Minibinder variants against a bS18 acetyltransferase

A tryptophan on a loop marks the binding site, in the company of several tyrosines and a short helix. The target is the [ribosomal protein bS18]-alanine N-acetyltransferase of Actinomycetota, and the binder is a 63-residue, three-helix minibinder. Every structure and binding outcome here is computed, and none is measured.

Target sequence: MRIELRRLTLSDLGEIDRIERQAYPTPWSRSMFAGELAKPSSISLGAFDADEQHMVGYLIISRYVDAWHIMNVAVDPPLRRHGIATQLLEELFNLTEGDPRRGYTLEVRVSNAHAIALYERLGFQATGVRRGYYTDNREDALIMWKDPVRVRQVG

Starting binder: MTVREQIKLELKPVHDIRDKKKLEKLADKVFKKFGIGDEDVELLAQIMYEIDKERQAEYLLNN

Here is the predicted structure of the unmutated complex.
């Protein structure tokens, strides 16, 4: 599958909502997504099947004074394990490189071994736990941190 | 103060909240208080854009 990545707009809310409801037991509302997509300090990326032009995943991050927060990431459940989340995150790192003040942080279910392993391969490390964080089953969240991405050979 | 201005005022603290679940709870509380639903996504987008721009301006003034 060939994937195209692009920034998201409000016109994408329908496909975002479809994937979100399939991916999570406690999905964000359209209003939550609309608010985040609108913020200049946020970056919202979509992954699209290059041939069929439908959304297969998305990633939303927000800028804080000392970090980029990965607010929401989802891949269409039938298409998981095809490297879509990795492609989204790598593009995010490219878009945000060269900012020594901001690393990256996220929360992930402690039971989500696949996501944790993916984040670890991308340079995230566990730094804490929020107990009972997820409201559907009161599962703990693992807090993960990645150091800022340096510019490779740009002047 | 208009209803739009009241919504904006109540949503401003969202930018200070790093805990996603606390952020979701505050936003949901405001959405319910003012009856914000799917038909209001463009209004909400405008409000959040304004809040975010003002926060960036405040940061520059204080640093």
């Amino acid at each position: 599958m060939r994937i195209e990545l692009r920034r998201l707009t409000l016109s994408d809310l329908g496909e975002i909502d479809r994937i979100e409801r399939q991916a999570y037991p406690t999905p964000w509302s359209r209003s939550m997504f609309a608010g985040e997509l609108a913020k200049p300090s946020s970056i919202s990326l979509g992954a699209f099947d290059a041939d069929e032009q439908h959304m297969v995943g998305y990633l939303i991050i927000s800028r804080y004074v000392d970090a980029w927060h990965i607010m929401n990431v989802a891949v269409d459940p039938p298409l998981r394990r095809h490297g879509i989340a990795t492609q989204l995150l790598e593009e995010l790192f490219n878009l945000t490189e060269g900012d020594p003040r901001r690393g990256y942080t996220l929360e992930v279910r402690v039971s989500n071994a696949h996501a944790i392993a993916l984040y670890e391969r991308l340079g995230f490390q566990a730094t804490g736990v929020r107990r009972g964080y997820y409201t559907d089953n009161r599962e703990d969240a693992l807090i993960m941190w990645k150091d800022p991405v340096r510019v490779r050979q740009v002047g | 103060m208009t209803v739009r201005e009241q919504i904006k005022l109540e949503l401003k603290p969202v930018h200070d909240i790093r805990d996603k679940k606390k952020l979701e709870k505050l936003a949901d509380k405001v959405f319910k208080k003012f009856g914000i639903g799917d038909e209001d996504v463009e209004l909400l987008a405008q409000i959040m854009y304004e809040i975010d721009k003002e926060r960036q301006a405040e940061y520059l003034l204080n640093n």

In the starting model, the loop after the binder's first helix meets target Tyr64, Asp66 and His69. Helix 2 runs past target Tyr133, Met71, Trp28 and Met32, while helix 3 follows the stretch from target Arg30 to Ser41. Each step mutates the running best and is compared with it.

Step 1. If E24K is made, the binder is predicted to bind the target far worse. Binder Glu24, on helix 2, hydrogen-bonds to target Trp28 and rests against that ring and Met32. With lysine there, the binder cannot be placed reliably. Lysine reverses the charge and cannot accept a hydrogen bond from the indole, which may matter in this starting sequence. The start remains the running best.

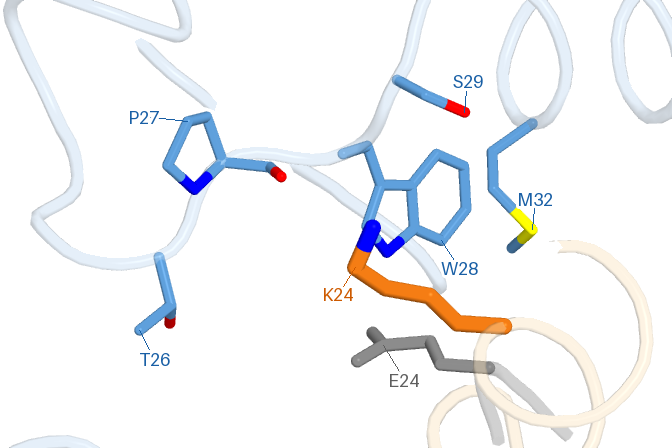
E24K overlaid on the earlier design's pose near target Pro27, Trp28 and Met32, with the old side chain gray, the new one orange and target residues blue. Throughout, dashed lines are the polar contacts of just the one model drawn; the discussion ignores those that don't recur across predictions.

Step 2. Change: D19S/K21F/L23K. Predicted effect on the binder's hold on the target: tighter. In the binder's loop, Ser19 trades aspartate's salt bridge with target Arg130 for a hydrogen bond to Tyr133. On helix 2, Phe21 lies against target Tyr133, Tyr134 and Thr135, where lysine reaches only Tyr133. Binder Lys23 replaces a scarcely engaged leucine, lying along target Met32 and Met71 and pairing with Glu36, despite the nearby positive charge of target Lys39. The aromatic contact and new ion pair plausibly outweigh the hydrogen bonds lost by binder Lys20 and Glu24, though no mutation is isolated. All three carry forward.

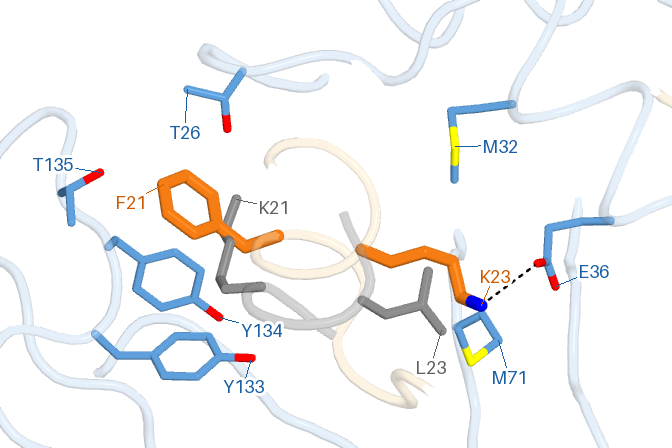
K21F and L23K with target Met32, Glu36, Met71, Tyr133, Tyr134 and Thr135.

Step 3. The K20L/M48K/K53F variant's predicted affinity for the target, compared with that of the running best, is far lower. Beforehand, binder Lys20 on helix 2 sits among target Trp28, Met71 and Asn72, while Met48 and Lys53 on helix 3 touch target Gly35 and Pro40, respectively. The variant has no dependable placement. Removing the amine at binder position 20 could hurt, as could adding a positive charge near target Lys39. The set is dropped.

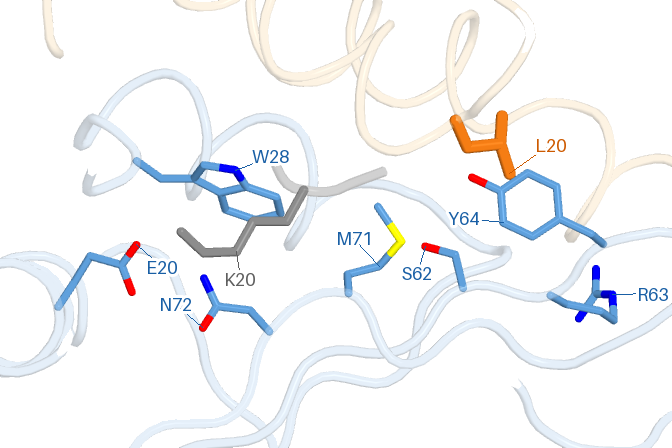
K20L overlaid on the earlier design's pose, with target Glu20, Trp28, Met71 and Asn72.

Step 4. If the binder takes on F21I/K23W/I36R, its engagement with the target is expected to be greatly impaired. The mutations remove the binder's ring beside target Tyr133 and Tyr134 and its charge partner for Glu36, and put arginine at a loop position that only grazes target Ser31. No trustworthy arrangement emerges, so blaming the lost ring or salt bridge is an inference. The running best stands.

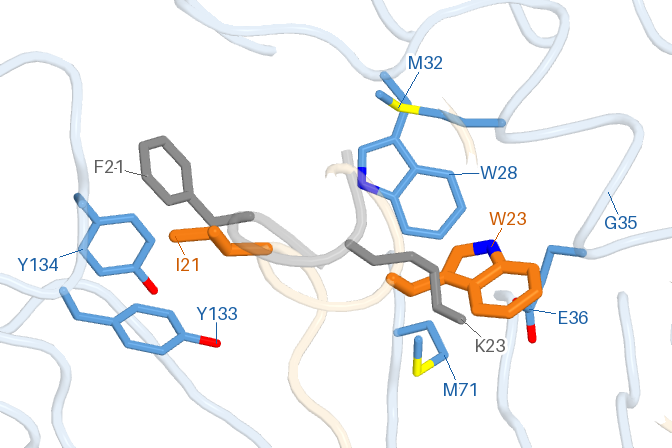
K23W and F21I with target Trp28, Met32, Glu36, Met71, Tyr133 and Tyr134.

Step 5. If E24K/G37L/E42P is made, the binder is predicted to bind far worse. In the running best, binder Glu24 touches target Trp28, the backbone of loop residue Gly37 hydrogen-bonds to target Ser31, and binder Glu42 brushes target Leu10. The variant shifts on the target, none of the new residues keeps a stable contact, and binder Asp38 and Val41 leave target Arg30. Proline may distort helix 3, or leucine may strain a turn suited to glycine. Nothing is kept.

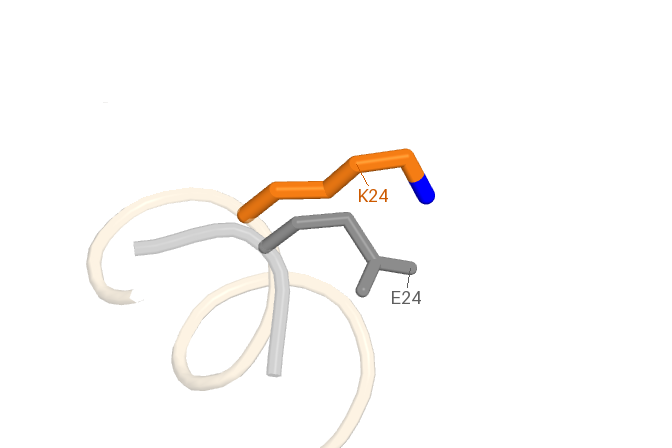
E24K with the old binder overlaid on the new pose, drawn without target residues.

Step 6. Change: R18D/F21K. Modelled effect on the binder's hold: much looser. Binder loop residue Asp18 still meets target Tyr64 and His69, but arginine's salt bridge with target Asp66 is gone. Binder Lys21 hydrogen-bonds to target Thr26 and, through its backbone, to Tyr133, yet lacks phenylalanine's reach to Tyr134 and Thr135. The added polar contacts apparently fail to offset the combined losses, and the pair is discarded.

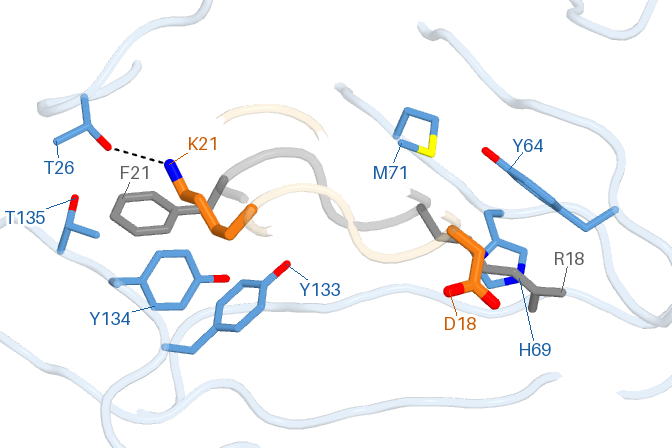
R18D and F21K with target Thr26, Tyr64, His69, Tyr133 and Tyr134.

Step 7. The H15Q/M48R/K53W variant's computed affinity, compared with that of the running best, is far lower. On helix 1, Gln15 touches target Lys39 just as histidine does. On helix 3, Trp53 loses lysine's contact with target Pro40, while Arg48 stays on target Gly35 and adds a salt bridge to Glu36, close to the like charge of Lys39. Binder Lys23 stops packing against target Glu36, suggesting that the arginine crowds an already positive neighbourhood. These mutations are left behind.

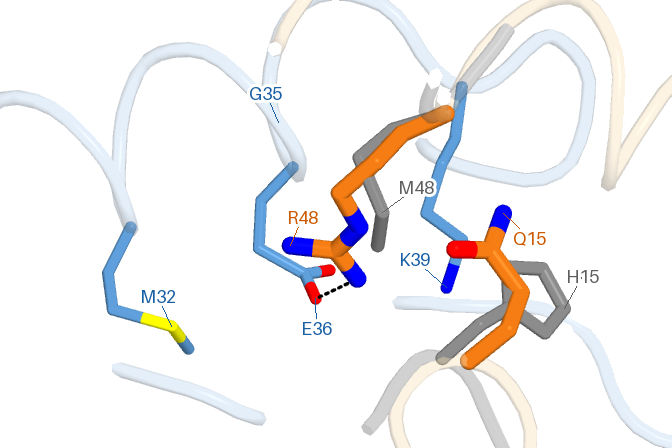
M48R and H15Q with target Met32, Gly35, Glu36 and Lys39.

Step 8. If the binder takes on L44I, its predicted engagement is enhanced. Leu44 on helix 3 only skims target Ser31 and Gly35, whereas isoleucine settles against Ser31, and neighbouring binder Ala45 gains contact with target Ala34. Branching nearer the backbone seems to fit the small residues of this target helix more closely. The gain belongs to this mutation alone, and it joins the running best.

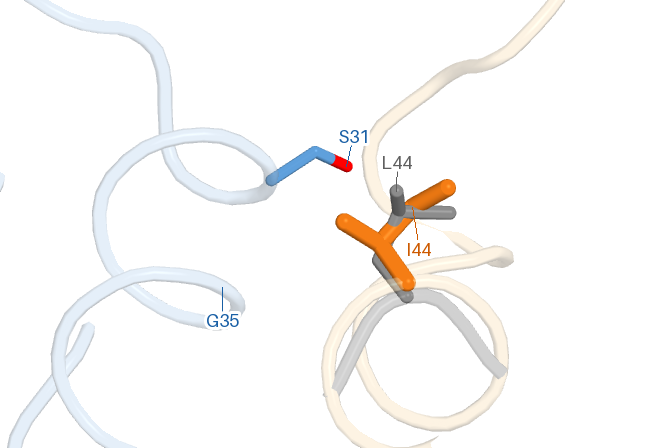
L44I with target Ser31 and Gly35.

Step 9. If K23A/F31Y is made, the binder is expected to bind far worse. Both positions lie on helix 2. Alanine removes the lysine that spans target Met32 and Met71 and pairs with Glu36, while tyrosine adds a hydroxyl to the ring lying on target Ser31 and Met32. The variant's placement is too uncertain to read contacts from. Losing the lysine is the larger chemical change and the likelier cause, but this step cannot separate them. Neither is retained.

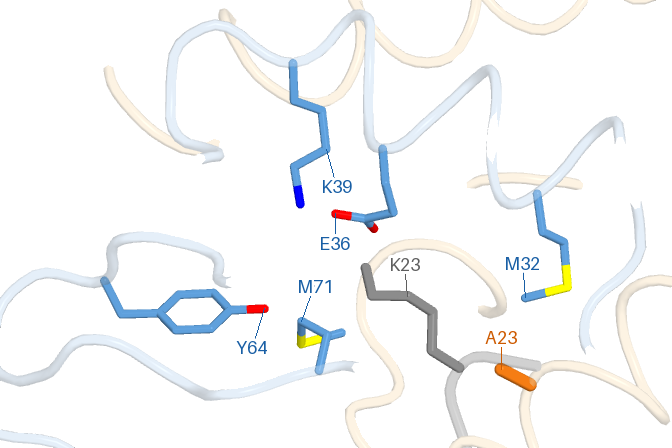
K23A with target Met32, Glu36, Lys39, Tyr64 and Met71.

Step 10. Change: I17A/E24K. Predicted effect on the binder's hold: tighter. Binder loop residue Ala17 keeps the hydrogen bond to target Tyr64, which uses only its backbone. Where glutamate touches just target Trp28, binder Lys24 extends across Thr26, Pro27, Trp28 and Met32 and hydrogen-bonds to the Pro27 backbone. Binder Lys23 also moves from target Met32 onto Trp28. The contrast with steps 1 and 5 suggests that context matters: glutamate's hydrogen bond has been absent since step 2, G37L/E42P is not present, and the smaller Ala17 may let the binder adjust. Both mutations carry forward.

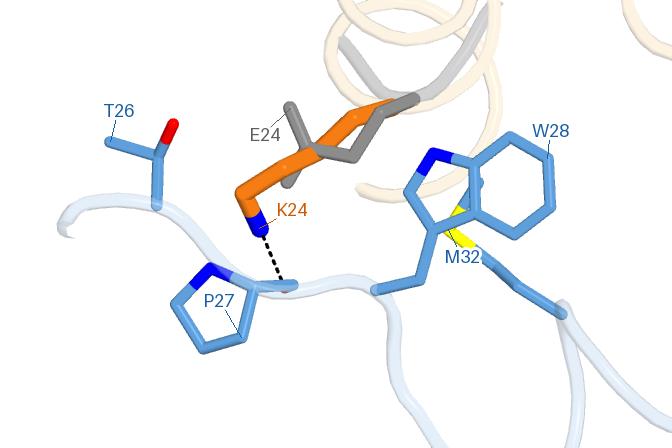
E24K with target Thr26, Pro27, Trp28 and Met32.

Step 11. Seemingly, the I44L/D52E variant's modelled affinity, compared with that of the running best, is lower. On helix 3, Leu44 still touches target Ser31, and Glu52 reproduces aspartate's contacts with target Lys39, Pro40 and Ser41, hydrogen bonds included. The losses lie elsewhere, as binder Val41, Met48 and Lys53 let go of target Ser31, Lys39 and Pro40, respectively. Undoing step 8 while lengthening the acid may seat the helix less snugly. Ile44 and Asp52 stay in the binder.

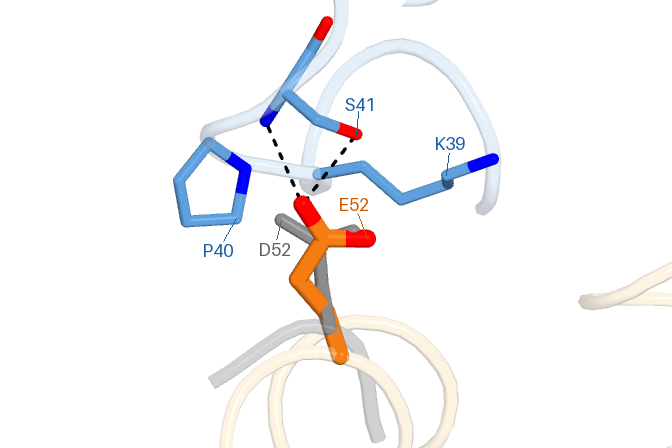
D52E with target Lys39, Pro40 and Ser41.

Step 12. If the binder takes on K20W/K23W, its engagement is predicted to be severely impaired. In the running best, binder Lys20 and Lys23 form salt bridges with target Glu20 and Glu36, respectively. Both tryptophans find target Trp28 and Met71, but the ion pairs vanish and binder Lys24 comes away from target Pro27. Hydrophobic bulk appears a poor substitute for slender chains that end in a charge. The lysines remain.

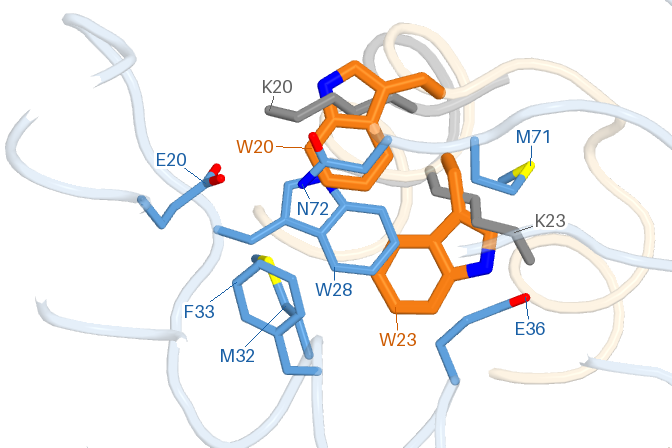
K20W and K23W with target Glu20, Trp28, Met32, Glu36 and Met71.

Step 13. If F31Y/D52T is made, the binder is predicted to bind about equally well. Binder Tyr31 keeps the ring on target Ser31 and Met32 and adds a hydrogen bond to the Met32 backbone. Binder Thr52 touches only target Pro40, giving up Lys39 and the hydrogen bonds to Ser41. The effects may cancel, or both may be small. Tolerance of tyrosine here points further toward K23A as the trouble in step 9. The running best is unchanged.

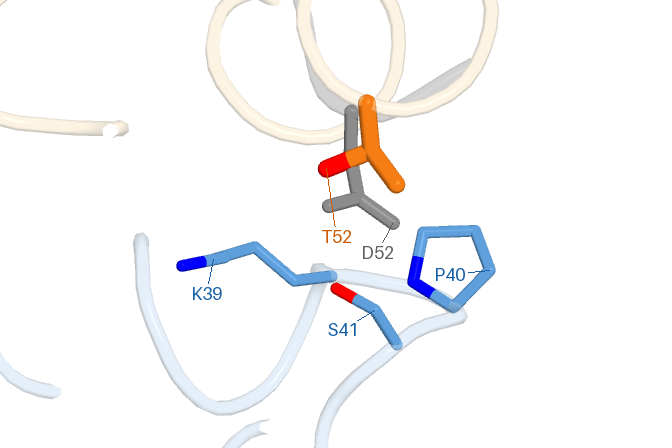
D52T with target Lys39, Pro40 and Ser41.

Step 14. Change: K53M. Computed effect on the binder's hold: neither clearly tighter nor looser. Lys53 on helix 3 leans on target Pro40, which methionine hardly reaches. Neither that contact nor the charge seems to contribute much, and the mutation is not adopted.

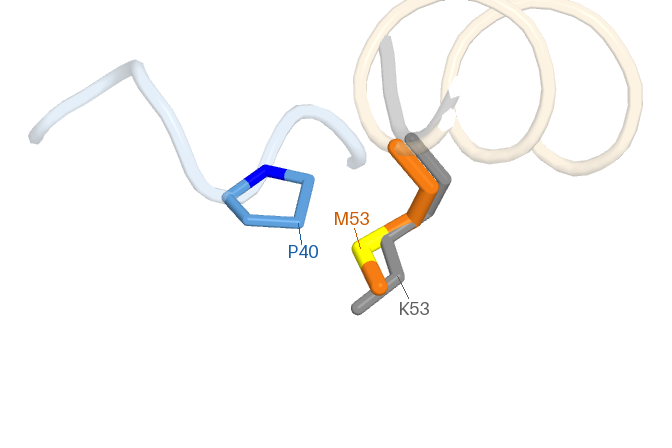
K53M with target Pro40.

Step 15. The V41A/A57E variant's predicted affinity, compared with that of the running best, is about the same. On helix 3, Val41 nestles among target Leu13, Arg30, Ser31 and Ala34, whereas alanine offers only a backbone hydrogen bond to Ser31. Binder position 57 has no lasting target contact in either form. The contacts do not explain why the lost packing costs so little. The running best stands.

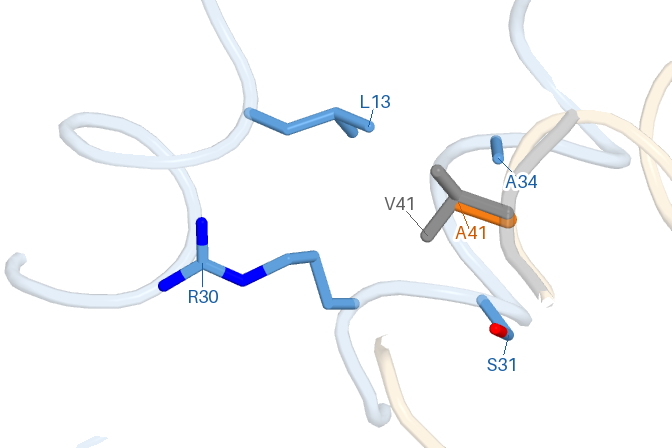
V41A with target Leu13, Arg30, Ser31 and Ala34.

Step 16. If the binder takes on R18D/Y49K, its engagement is expected to be roughly preserved. Binder Asp18 again forfeits the salt bridge to target Asp66, but retains the Tyr64 contact and the backbone hydrogen bond to His69. On helix 3, Lys49 takes tyrosine's place on target Pro40 and also reaches Ala38. Unless that compensates, the salt bridge is dispensable, making F21K the likelier cause in step 6. Neither mutation is kept.

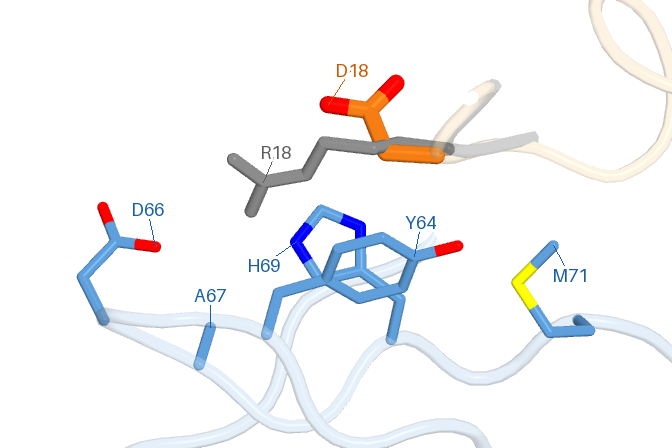
R18D with target Tyr64, Asp66 and His69.

Step 17. If Y59W is made, the binder is modelled to bind about equally well. Near the end of helix 3, tryptophan maintains tyrosine's contact with target Val65 and adds Arg102, while binder Gln56 gains a hydrogen bond to target Arg63. These additions may be too peripheral to matter. The binder keeps Tyr59.

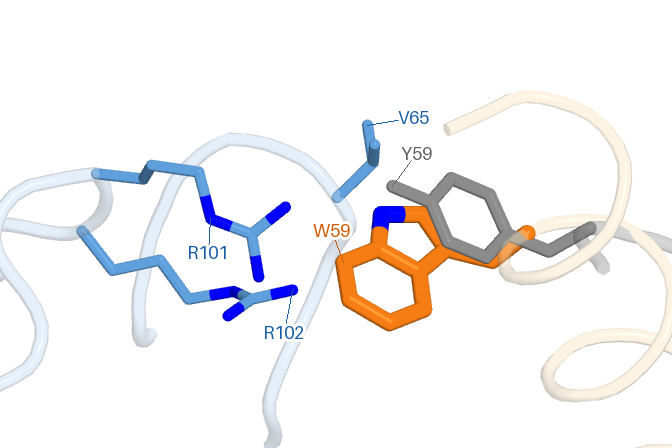
Y59W with target Val65, Arg101 and Arg102.

Step 18. Change: K20L/F31H/G37N. Predicted effect on the binder's hold: much looser. Binder Leu20 touches target Trp28 and Met71 but lacks lysine's salt bridge to Glu20 and its contacts with Tyr24 and Asn72. Binder His31 keeps target Ser31 and loses Met32, while binder Asn37 preserves glycine's backbone hydrogen bond to target Ser31. Every variant replacing binder Lys20 fares far worse, which implicates that residue, although other mutations always accompany the change. The set is dropped.

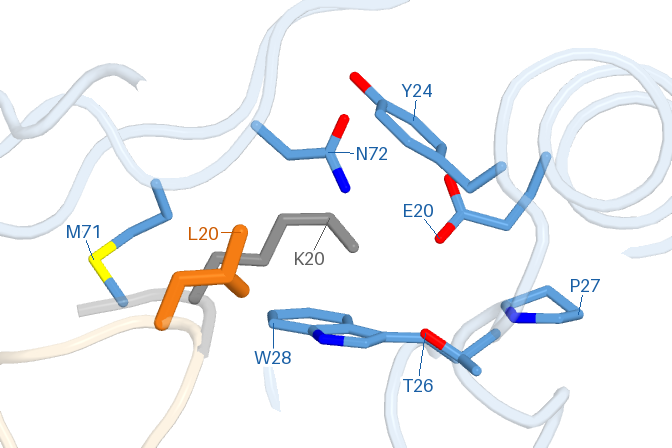
K20L with target Glu20, Tyr24, Trp28, Met71 and Asn72.

The overall best is the design from step 10. It carries I17A/D19S/K21F/L23K/E24K/L44I, has a confidently modelled interface, and is predicted to bind far better than the start.

Final binder: MTVREQIKLELKPVHDARSKFKKKKLADKVFKKFGIGDEDVELIAQIMYEIDKERQAEYLLNN

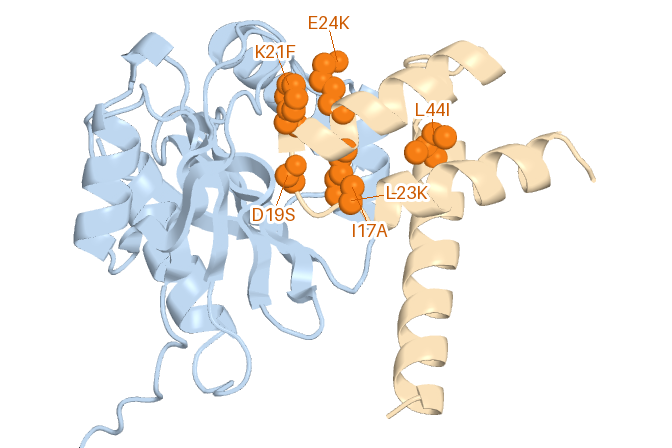
The whole final complex, with the target pale blue, the binder pale orange and side chains that differ from the start as orange spheres.

The predictions favor a binder whose helix 2 surrounds target Trp28 with long, flexible, positive side chains. Binder Lys20 pairs with target Glu20, binder Lys23 pairs with target Glu36, and binder Lys24 reaches the backbone of target Pro27, though it features in an improvement only alongside Ala17. They also favor an aromatic ring at binder position 21 against target Tyr133 and Tyr134, accompanied by Ser19 in the binder's loop. Phenylalanine, or possibly tyrosine, suits binder position 31 over target Met32, and isoleucine is preferred to leucine at position 44 against target Ser31.

Binder positions 18, 41, 49, 53, 57 and 59 appear more permissive, each changing in at least one variant with little predicted effect. The predictions disfavor variants that swap binder Lys20 or Lys23 for hydrophobic residues, remove the ring at 21, put a positive charge at 48 near target Lys39, or introduce proline early in helix 3. Each of those warnings rests on mutations made in combination.